Target, ribosomal protein S18-alanine N-acetyltransferase from Desulfovibrionaceae: MKQLRIFTAGAEEVSGILRVEHACFECRWARSQYLAGLERGNLRLMAASNDSEVTVGYVAYSCIAGEMEILNIAVMPEYRRGGTGRRLLRAALDDGAASGAEACFLDVRTSNIPAIRLYEEFGFEMTGRRKRYYPDNREDALLFRLDMGGLPRDKAGA

Starting binder: QEEEDTEEDLAIKRKLREIVEEYMENPGESPDEVVYEVLKKYPPEKHTKIHRAFRRGFFERIGMYFGQ

This is the structural model for those sequences.
Amino acid sequence: MKQLRIFTAGAEEVSGILRVEHACFECRWARSQYLAGLERGNLRLMAASNDSEVTVGYVAYSCIAGEMEILNIAVMPEYRRGGTGRRLLRAALDDGAASGAEACFLDVRTSNIPAIRLYEEFGFEMTGRRKRYYPDNREDALLFRLDMGGLPRDKAGA
Amino acid sequence: QEEEDTEEDLAIKRKLREIVEEYMENPGESPDEVVYEVLKKYPPEKHTKIHRAFRRGFFERIGMYFGQ
Repeated sequence: MKQLRIFTAGAEEVSGILRVEHACFECRWARSQYLAGLERGNLRLMAASNDSEVTVGYVAYSCIAGEMEILNIAVMPEYRRGGTGRRLLRAALDDGAASGAEACFLDVRTSNIPAIRLYEEFGFEMTGRRKRYYPDNREDALLFRLDMGGLPRDKAGA
Repeated sequence: QEEEDTEEDLAIKRKLREIVEEYMENPGESPDEVVYEVLKKYPPEKHTKIHRAFRRGFFERIGMYFGQ
């Protein structure tokens, strides 16, 4: 069983996040773009690292003014099917809720069946579809929403 | 079902592009404060589109393309 740490990532972790992005996608963002988003507070990152402190997954999200959005989630192929994506998504949602988010939104390719299943497992519900949304292959996006306003009170006790 | 923008929705999107430009020119502004100020001017049913326009507007301006 591989032991992974999930943690809030900052500028120091961006190089590791870029390596995951390069392994998972052909299109990639520049380091300066990640840093700009982090510095302004528009972008947040959670990372997963293995026992050797190598980054093996991340989630990029935004949390502003009571709403959050999952912008991207990626896991190295060798670490998929082990729950890493689930743990990353849970960490992002917990951080968003603690920061006051009442709803979480996302867009996902219709062909991304594993991601869609993950989001549905968390209770995301489809709210719409944007035709010919993605510029590379003109694929539709499915739009999802998770209502976070009814968070469990078990640790609050009230 | 397919989402369609009304004329008001398109006007909101145009306004948010201007707001994002001003936000980016003022490095000390809180994104929360900027968005909350805009939300005060619109009924609740427009708030999700306003949030999305601000989020996407910022990332588009710095050249990040999201597409999971």

All structures and outcomes here are computed, not measured, with each design judged at its predicted interface.

## Mutant 1

Problem: The starting binder is the incumbent, the design to beat. How does it fare with p.Pro31Tyr and p.Phe54Met?

Solution: It ranks far worse, and both mutations are dropped. Tyr31 still touches target Ile64, as proline did, but Met54 loses phenylalanine's contact with that residue. Lost packing or crowding by tyrosine could be responsible.

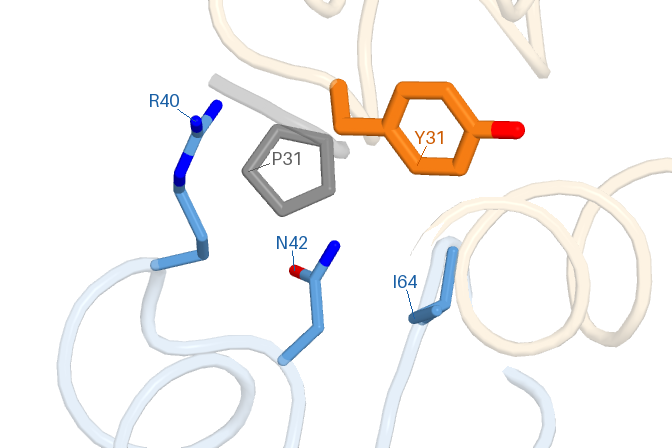
Binder p.Pro31Tyr near target Arg40, Asn42 and Ile64, with the old side chain gray, the new one orange and target residues blue. Throughout, dashed lines are the polar contacts of just the one model drawn; the text follows the consensus of the predictions, so the two can differ.

## Mutant 2

Problem: What follows from p.Pro31Ala and p.Gln68Arg?

Solution: The mutant ranks better and becomes the incumbent. Ala31 keeps the contact with target Ile64. At the binder's end, Gln68 hydrogen-bonded to target Ile70, Asp107, Arg109, Tyr119 and Tyr134. Arg68 instead forms a salt bridge with target Glu21, lies against Phe25, Cys27 and Trp29, and bonds to the Cys27 backbone. A long, positive side chain seems suited to this acidic and aromatic patch, though alanine may contribute too.

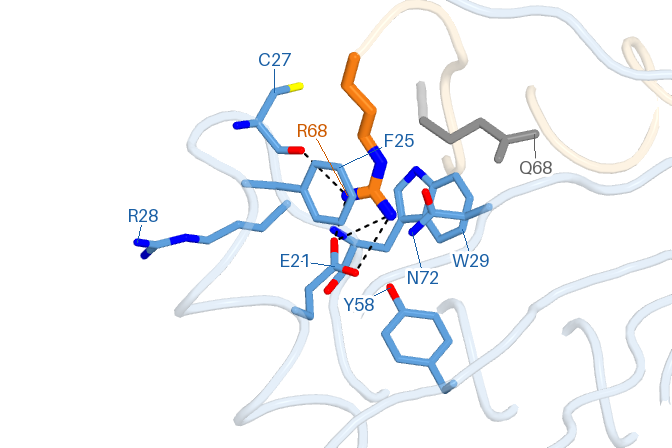
Binder p.Gln68Arg near target Glu21, Phe25, Cys27 and Trp29, with the old binder overlaid on the new pose.

## Mutant 3

Problem: How do p.Glu3Val and p.Phe66Leu compare with the incumbent?

Solution: This mutant is predicted to bind more tightly and takes over as incumbent. Glu3 only grazed the target, whereas Val3 rests on its Gly128, Arg129 and Arg130 and pairs backbones with Arg129. Valine's preference for extended conformations may help. Leu66 retains phenylalanine's contact with target Leu71 and adds Trp29, so either mutation could explain the gain.

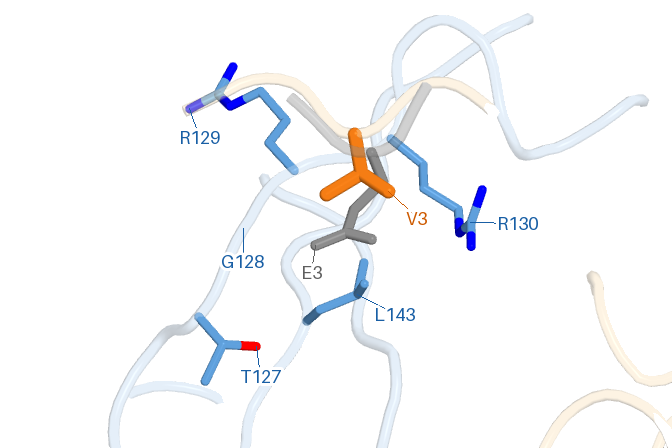
Binder p.Glu3Val beside target Gly128, Arg129 and Arg130.

## Mutant 4

Problem: What happens with p.Arg55His and p.Leu66Ile?

Solution: The ranking is worse, so the incumbent stays. Binder Arg55 formed salt bridges with target Glu67 and Glu69. The shorter, mostly neutral histidine trades these for contacts with target Ser62, Ile64 and Met68. Ile66 keeps target Leu71 but loses Trp29. Both losses plausibly matter.

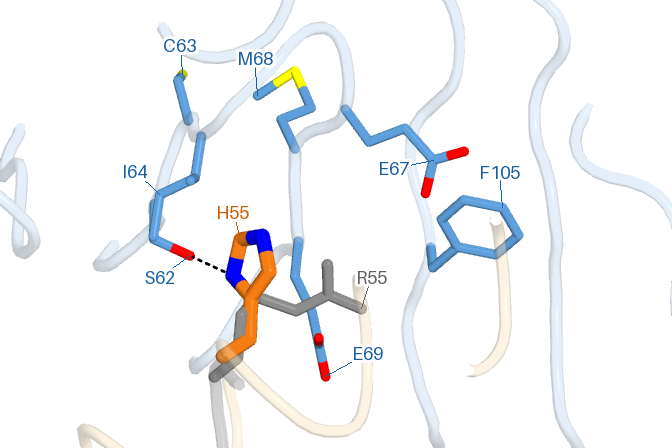
Binder p.Arg55His near target Ser62, Ile64, Glu67 and Glu69.

## Mutant 5

Problem: Where do p.Tyr36Arg and p.Tyr65Asn leave the design?

Solution: It ranks about the same, and neither mutation is kept. Like the tyrosines they replace, Arg36 leans on target Ala65 and Asn65 bonds through its backbone to target Trp29. Neither contact appears to need a ring.

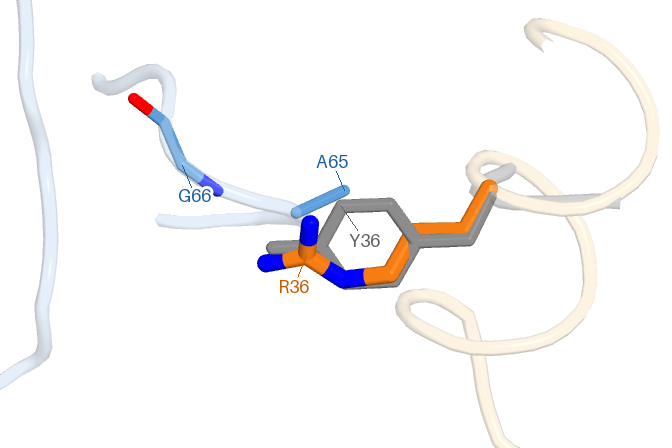
Binder p.Tyr36Arg beside target Ala65 and Gly66.

## Mutant 6

Problem: What is the effect of p.His51Arg with p.Gly67Ala?

Solution: Predicted binding is essentially unchanged, and the incumbent stands. Arg51 preserves histidine's bond to the target Ala65 backbone and turns a hydrogen bond with target Glu67 into a salt bridge. Ala67 rests on target Tyr133 and Tyr134, which glycine hardly reached. Binder Val35 loses target Ile64, possibly offsetting these gains.

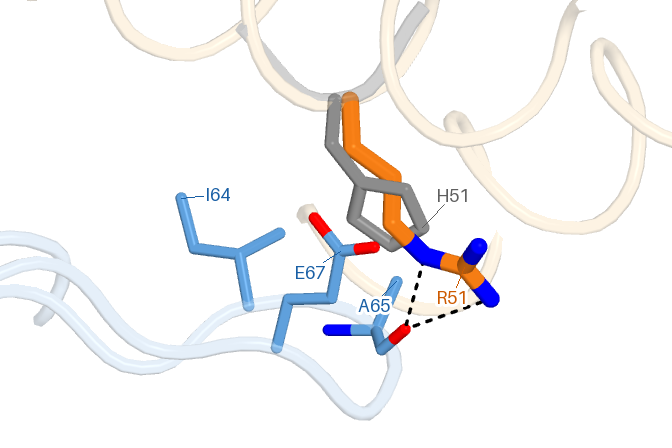
Binder p.His51Arg near target Ile64, Ala65 and Glu67.

## Mutant 7

Problem: How does the binder respond to p.Arg56Gln and p.Phe59Tyr?

Solution: It is predicted to bind more weakly, and the pair is discarded. Arg56 formed salt bridges with target Glu69 and Asp107, while neutral Gln56 finds no lasting partner. Tyr59 bonds to the target Asn42 backbone and keeps Leu71, but gives up phenylalanine's packing on Asn42, Leu43 and Ser62. The new bond seems poor compensation.

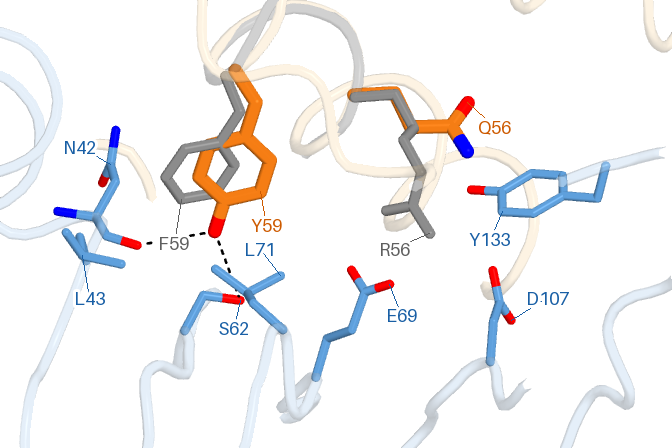
Binder p.Arg56Gln and p.Phe59Tyr near target Asn42, Leu43, Glu69, Leu71 and Asp107.

## Mutant 8

Problem: What do p.Glu2Arg and p.Phe59Val do together?

Solution: They rank far worse and are set aside. No reliable bound arrangement emerges, so the new contacts are unknown. In the incumbent, Glu2 touches target Lys131, and Phe59 spans target Asn42, Leu43, Ser62 and Leu71. Valine may be too small to cover that patch.

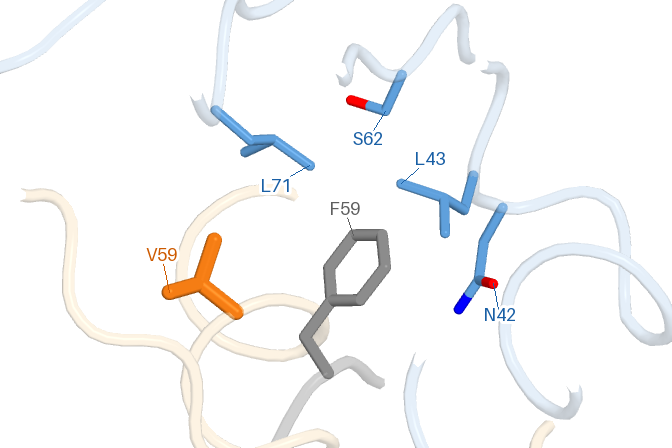
Binder p.Phe59Val at target Asn42, Leu43, Ser62 and Leu71.

## Mutant 9

Problem: How does a mutant with p.Asp5Tyr and p.Arg52Glu rank?

Solution: It ranks worse, leaving the incumbent in place. Glu52 turns arginine's potential repulsion with target Arg130 into a salt bridge, but forfeits the bridge to target Asp107. Tyr5 only brushes Arg130, with which aspartate paired. Relieving the repulsion apparently fails to repay these losses.

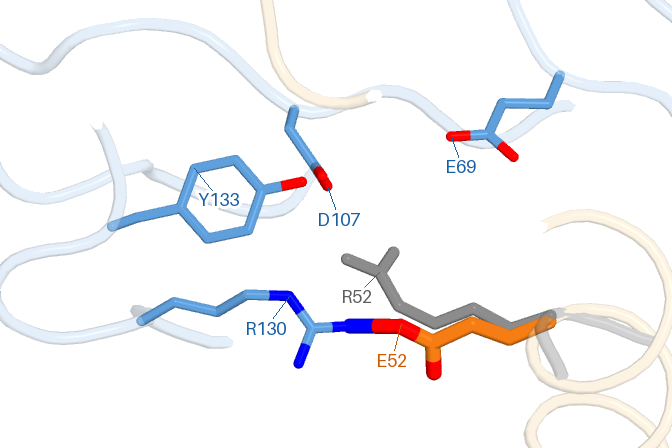
Binder p.Arg52Glu near target Asp107 and Arg130.

## Mutant 10

Problem: What results from p.Glu2Arg with p.Tyr65Leu?

Solution: The mutant ranks about level with the incumbent, which is retained. Arg2 still touches target Lys131 despite their like charges, and Leu65 keeps the backbone bond to target Trp29. Since Arg2 is tolerated here, p.Phe59Val is the likelier cause of mutant 8's decline.

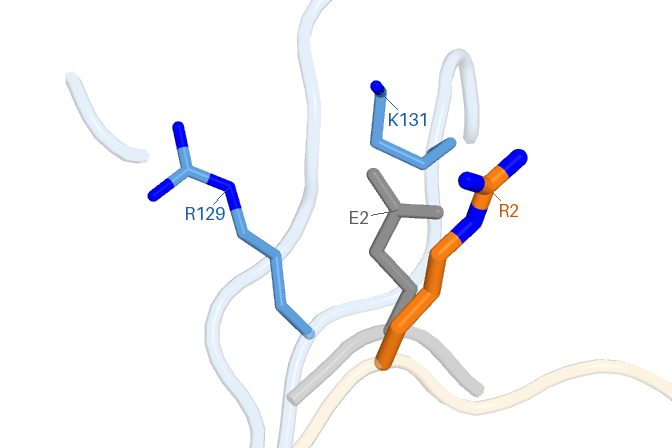
Binder p.Glu2Arg beside target Arg129 and Lys131.

## Mutant 11

Problem: And what of p.Glu2Ala with p.Tyr65Phe?

Solution: The ranking scarcely moves, and neither is adopted. Ala2 maintains the contact with target Lys131, and Phe65 the bond to target Trp29. Charge seems unimportant at binder position 2, while position 65 works through backbone atoms that every tested replacement supplies.

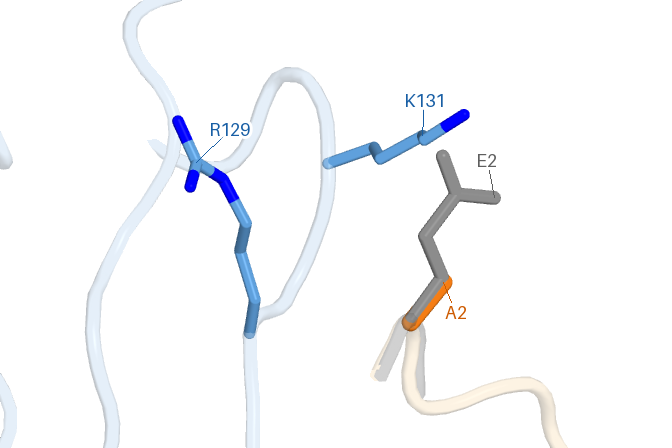
Binder p.Glu2Ala beside target Arg129 and Lys131.

## Mutant 12

Problem: How do p.Val3Glu and p.Arg68Gln, both returns to starting residues, perform?

Solution: Weaker binding is predicted, so Val3 and Arg68 remain. Glu3 loses valine's packing and backbone pairing around target Arg129. Gln68 touches only target Cys27, without arginine's Glu21 salt bridge or aromatic contacts. This supports the value of the binder's ends without separating their contributions.

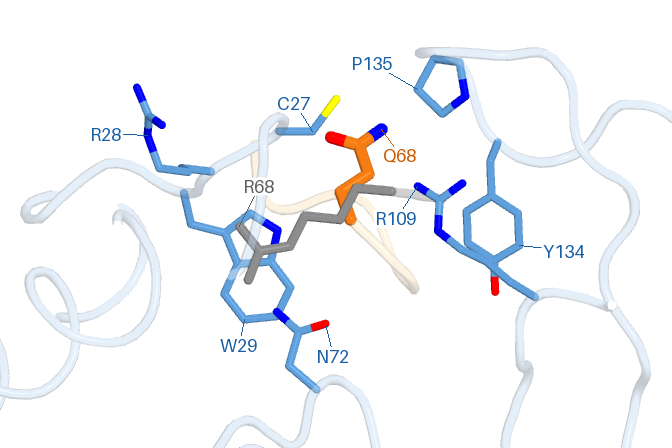
Binder p.Arg68Gln near target Cys27, Arg28 and Trp29.

## Mutant 13

Problem: What comes of p.Arg56Trp and p.Arg68Leu?

Solution: The mutant ranks far worse and is rejected. Trp56 lies against target Tyr133 instead of pairing with Glu69 and Asp107. Leu68 leaves the target's Glu21 patch and merely skims Asn72, Ile73, Tyr119 and Tyr134. Hydrophobic bulk appears a poor substitute for positive charge at these acidic sites.

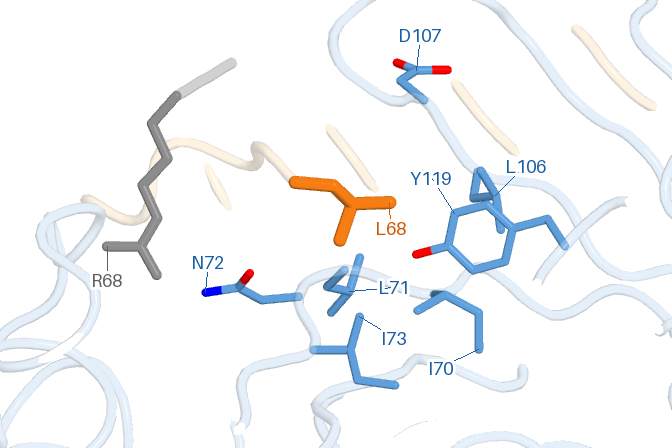
Binder p.Arg68Leu near target Asn72, Ile73 and Tyr119, with the old binder overlaid on the new pose.

## Mutant 14

Problem: Where do p.Val35Ile and p.Gly63Asn place the binder?

Solution: It ranks far worse, and the incumbent holds. Val35 sat against target Ile64 and Ala65, and the Gly63 backbone bonded to target Gln33. The mutant has no dependable pose to explain the drop. Isoleucine might crowd its site, or the binder's loop might need glycine's flexibility.

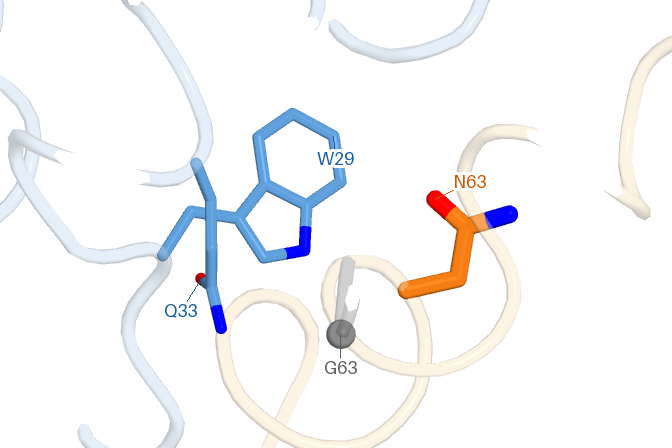
Binder p.Gly63Asn near target Trp29 and Gln33, with the mutant overlaid on the incumbent's pose.

## Mutant 15

Problem: How does the design fare with p.Ala31Leu and p.Tyr36Phe?

Solution: It is predicted to bind much more weakly, and both are dropped. Leu31 adds target Asn42 to alanine's Ile64 contact, and Phe36 still touches target Ala65. However, binder Val35 loses target Ile64, and binder His51 loses its bond to target Ala65. Position 36 accepted arginine and mutant 1 also enlarged position 31, so crowding at 31 is the likelier explanation.

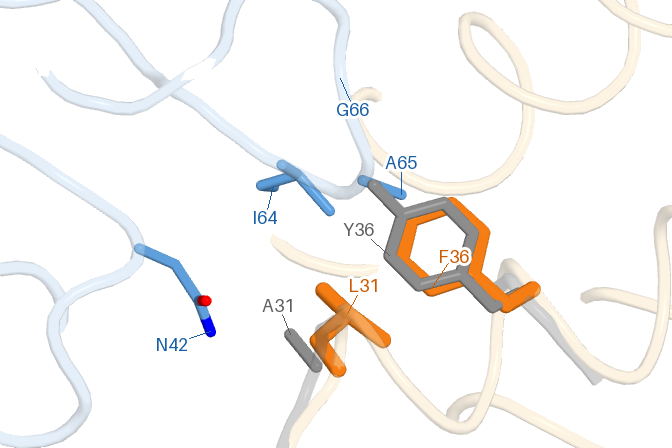
Binder p.Ala31Leu and p.Tyr36Phe near target Asn42, Ile64 and Ala65.

## Mutant 16

Problem: What follows from p.His51Tyr and p.Phe58Gln?

Solution: The ranking is far worse, and neither goes forward. Binder His51 hydrogen-bonded to target Ala65 and Glu67, while binder Phe58 covered target Gly37, Arg40 and Asn42. With no trustworthy pose, the cause is uncertain. Glutamine lacks phenylalanine's broad nonpolar face, and tyrosine may not fit histidine's place.

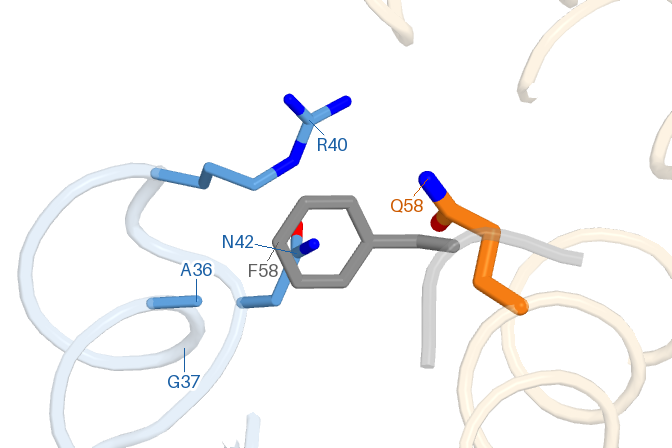
Binder p.Phe58Gln near target Gly37, Arg40 and Asn42.

## Mutant 17

Problem: What is the effect of p.Gln1Asn and p.Ile19Val?

Solution: The mutant ranks much the same, so the incumbent continues. Asn1 pairs backbones with target Arg129 just as glutamine did, and neither residue at binder position 19 makes persistent target contact. Shortening these side chains seems to remove nothing the interface uses.

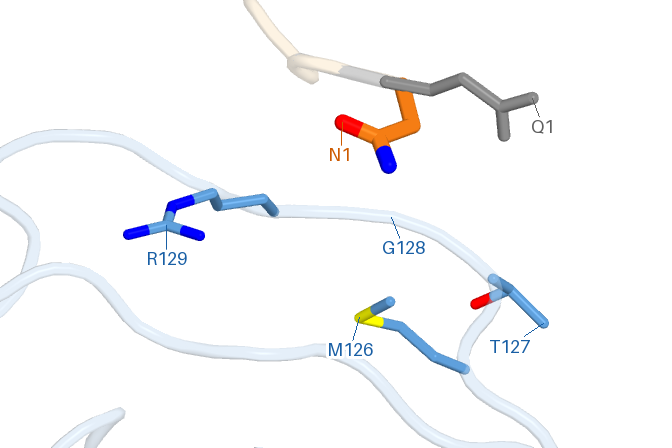
Binder p.Gln1Asn beside target Gly128 and Arg129.

## Mutant 18

Problem: How do p.Arg52Trp and p.Phe54Leu compare with the incumbent?

Solution: They rank far worse and are not kept. Trp52 lies on target Arg130 but cannot form arginine's salt bridge with Asp107, and binder Val3 and Asp5 lose their Arg130 contacts. Leu54, like methionine earlier, loses target Ile64, suggesting that phenylalanine's ring supplies the necessary reach. Either mutation could drive the decline.

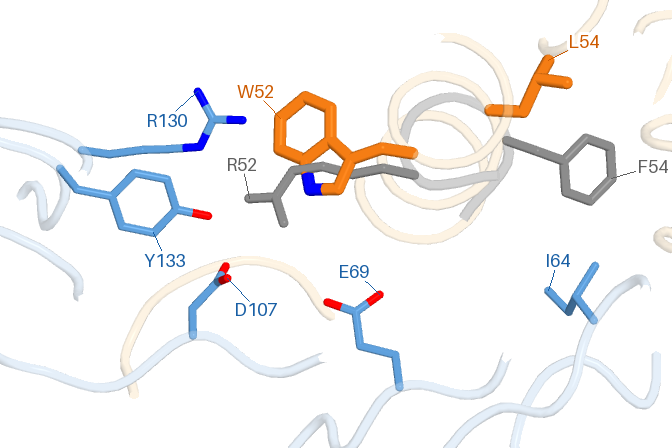
Binder p.Arg52Trp and p.Phe54Leu near target Ile64, Asp107 and Arg130.

## What the predictions favor

The best design is mutant 3, carrying p.Glu3Val, p.Pro31Ala, p.Phe66Leu and p.Gln68Arg. It ranks far better than the start, with a confidently predicted interface.

Final binder: QEVEDTEEDLAIKRKLREIVEEYMENPGESADEVVYEVLKKYPPEKHTKIHRAFRRGFFERIGMYLGR

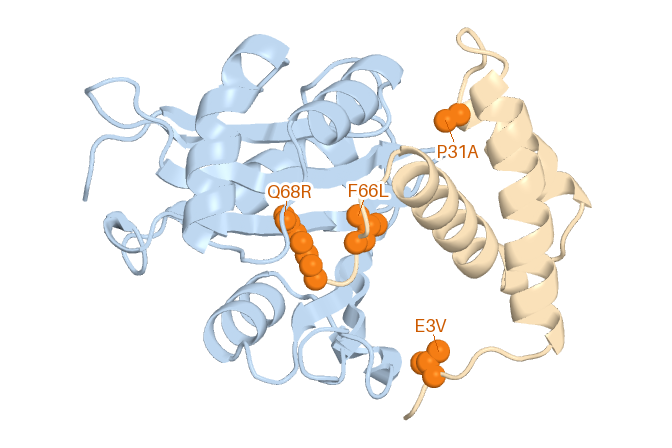
The final complex, with the target pale blue, the binder pale orange and side chains that differ from the start as orange spheres.

Because mutations came in pairs, individual preferences remain inferences. The predictions favor positive charge facing the target's acids: binder Arg52, Arg55 and Arg56 against target Glu67, Glu69 and Asp107, and binder Arg68 against target Glu21. Binder position 51 accepts histidine or arginine as a hydrogen-bond donor.

They also favor closely fitted nonpolar side chains. Binder Phe54, Val35 and a small residue at 31 meet target Ile64. Binder Phe58 and Phe59 cover the target surface around Arg40, Asn42 and Leu43, binder Leu66 spans target Trp29 and Leu71, and binder Val3 lies along target Gly128 to Arg130. Binder positions 1, 2, 19 and 65 tolerate the replacements tried, while position 36 tolerates arginine.

The modelled outcomes argue against removing those arginines' charges, replacing the three phenylalanines, enlarging position 31, or changing Val35 and Gly63 together.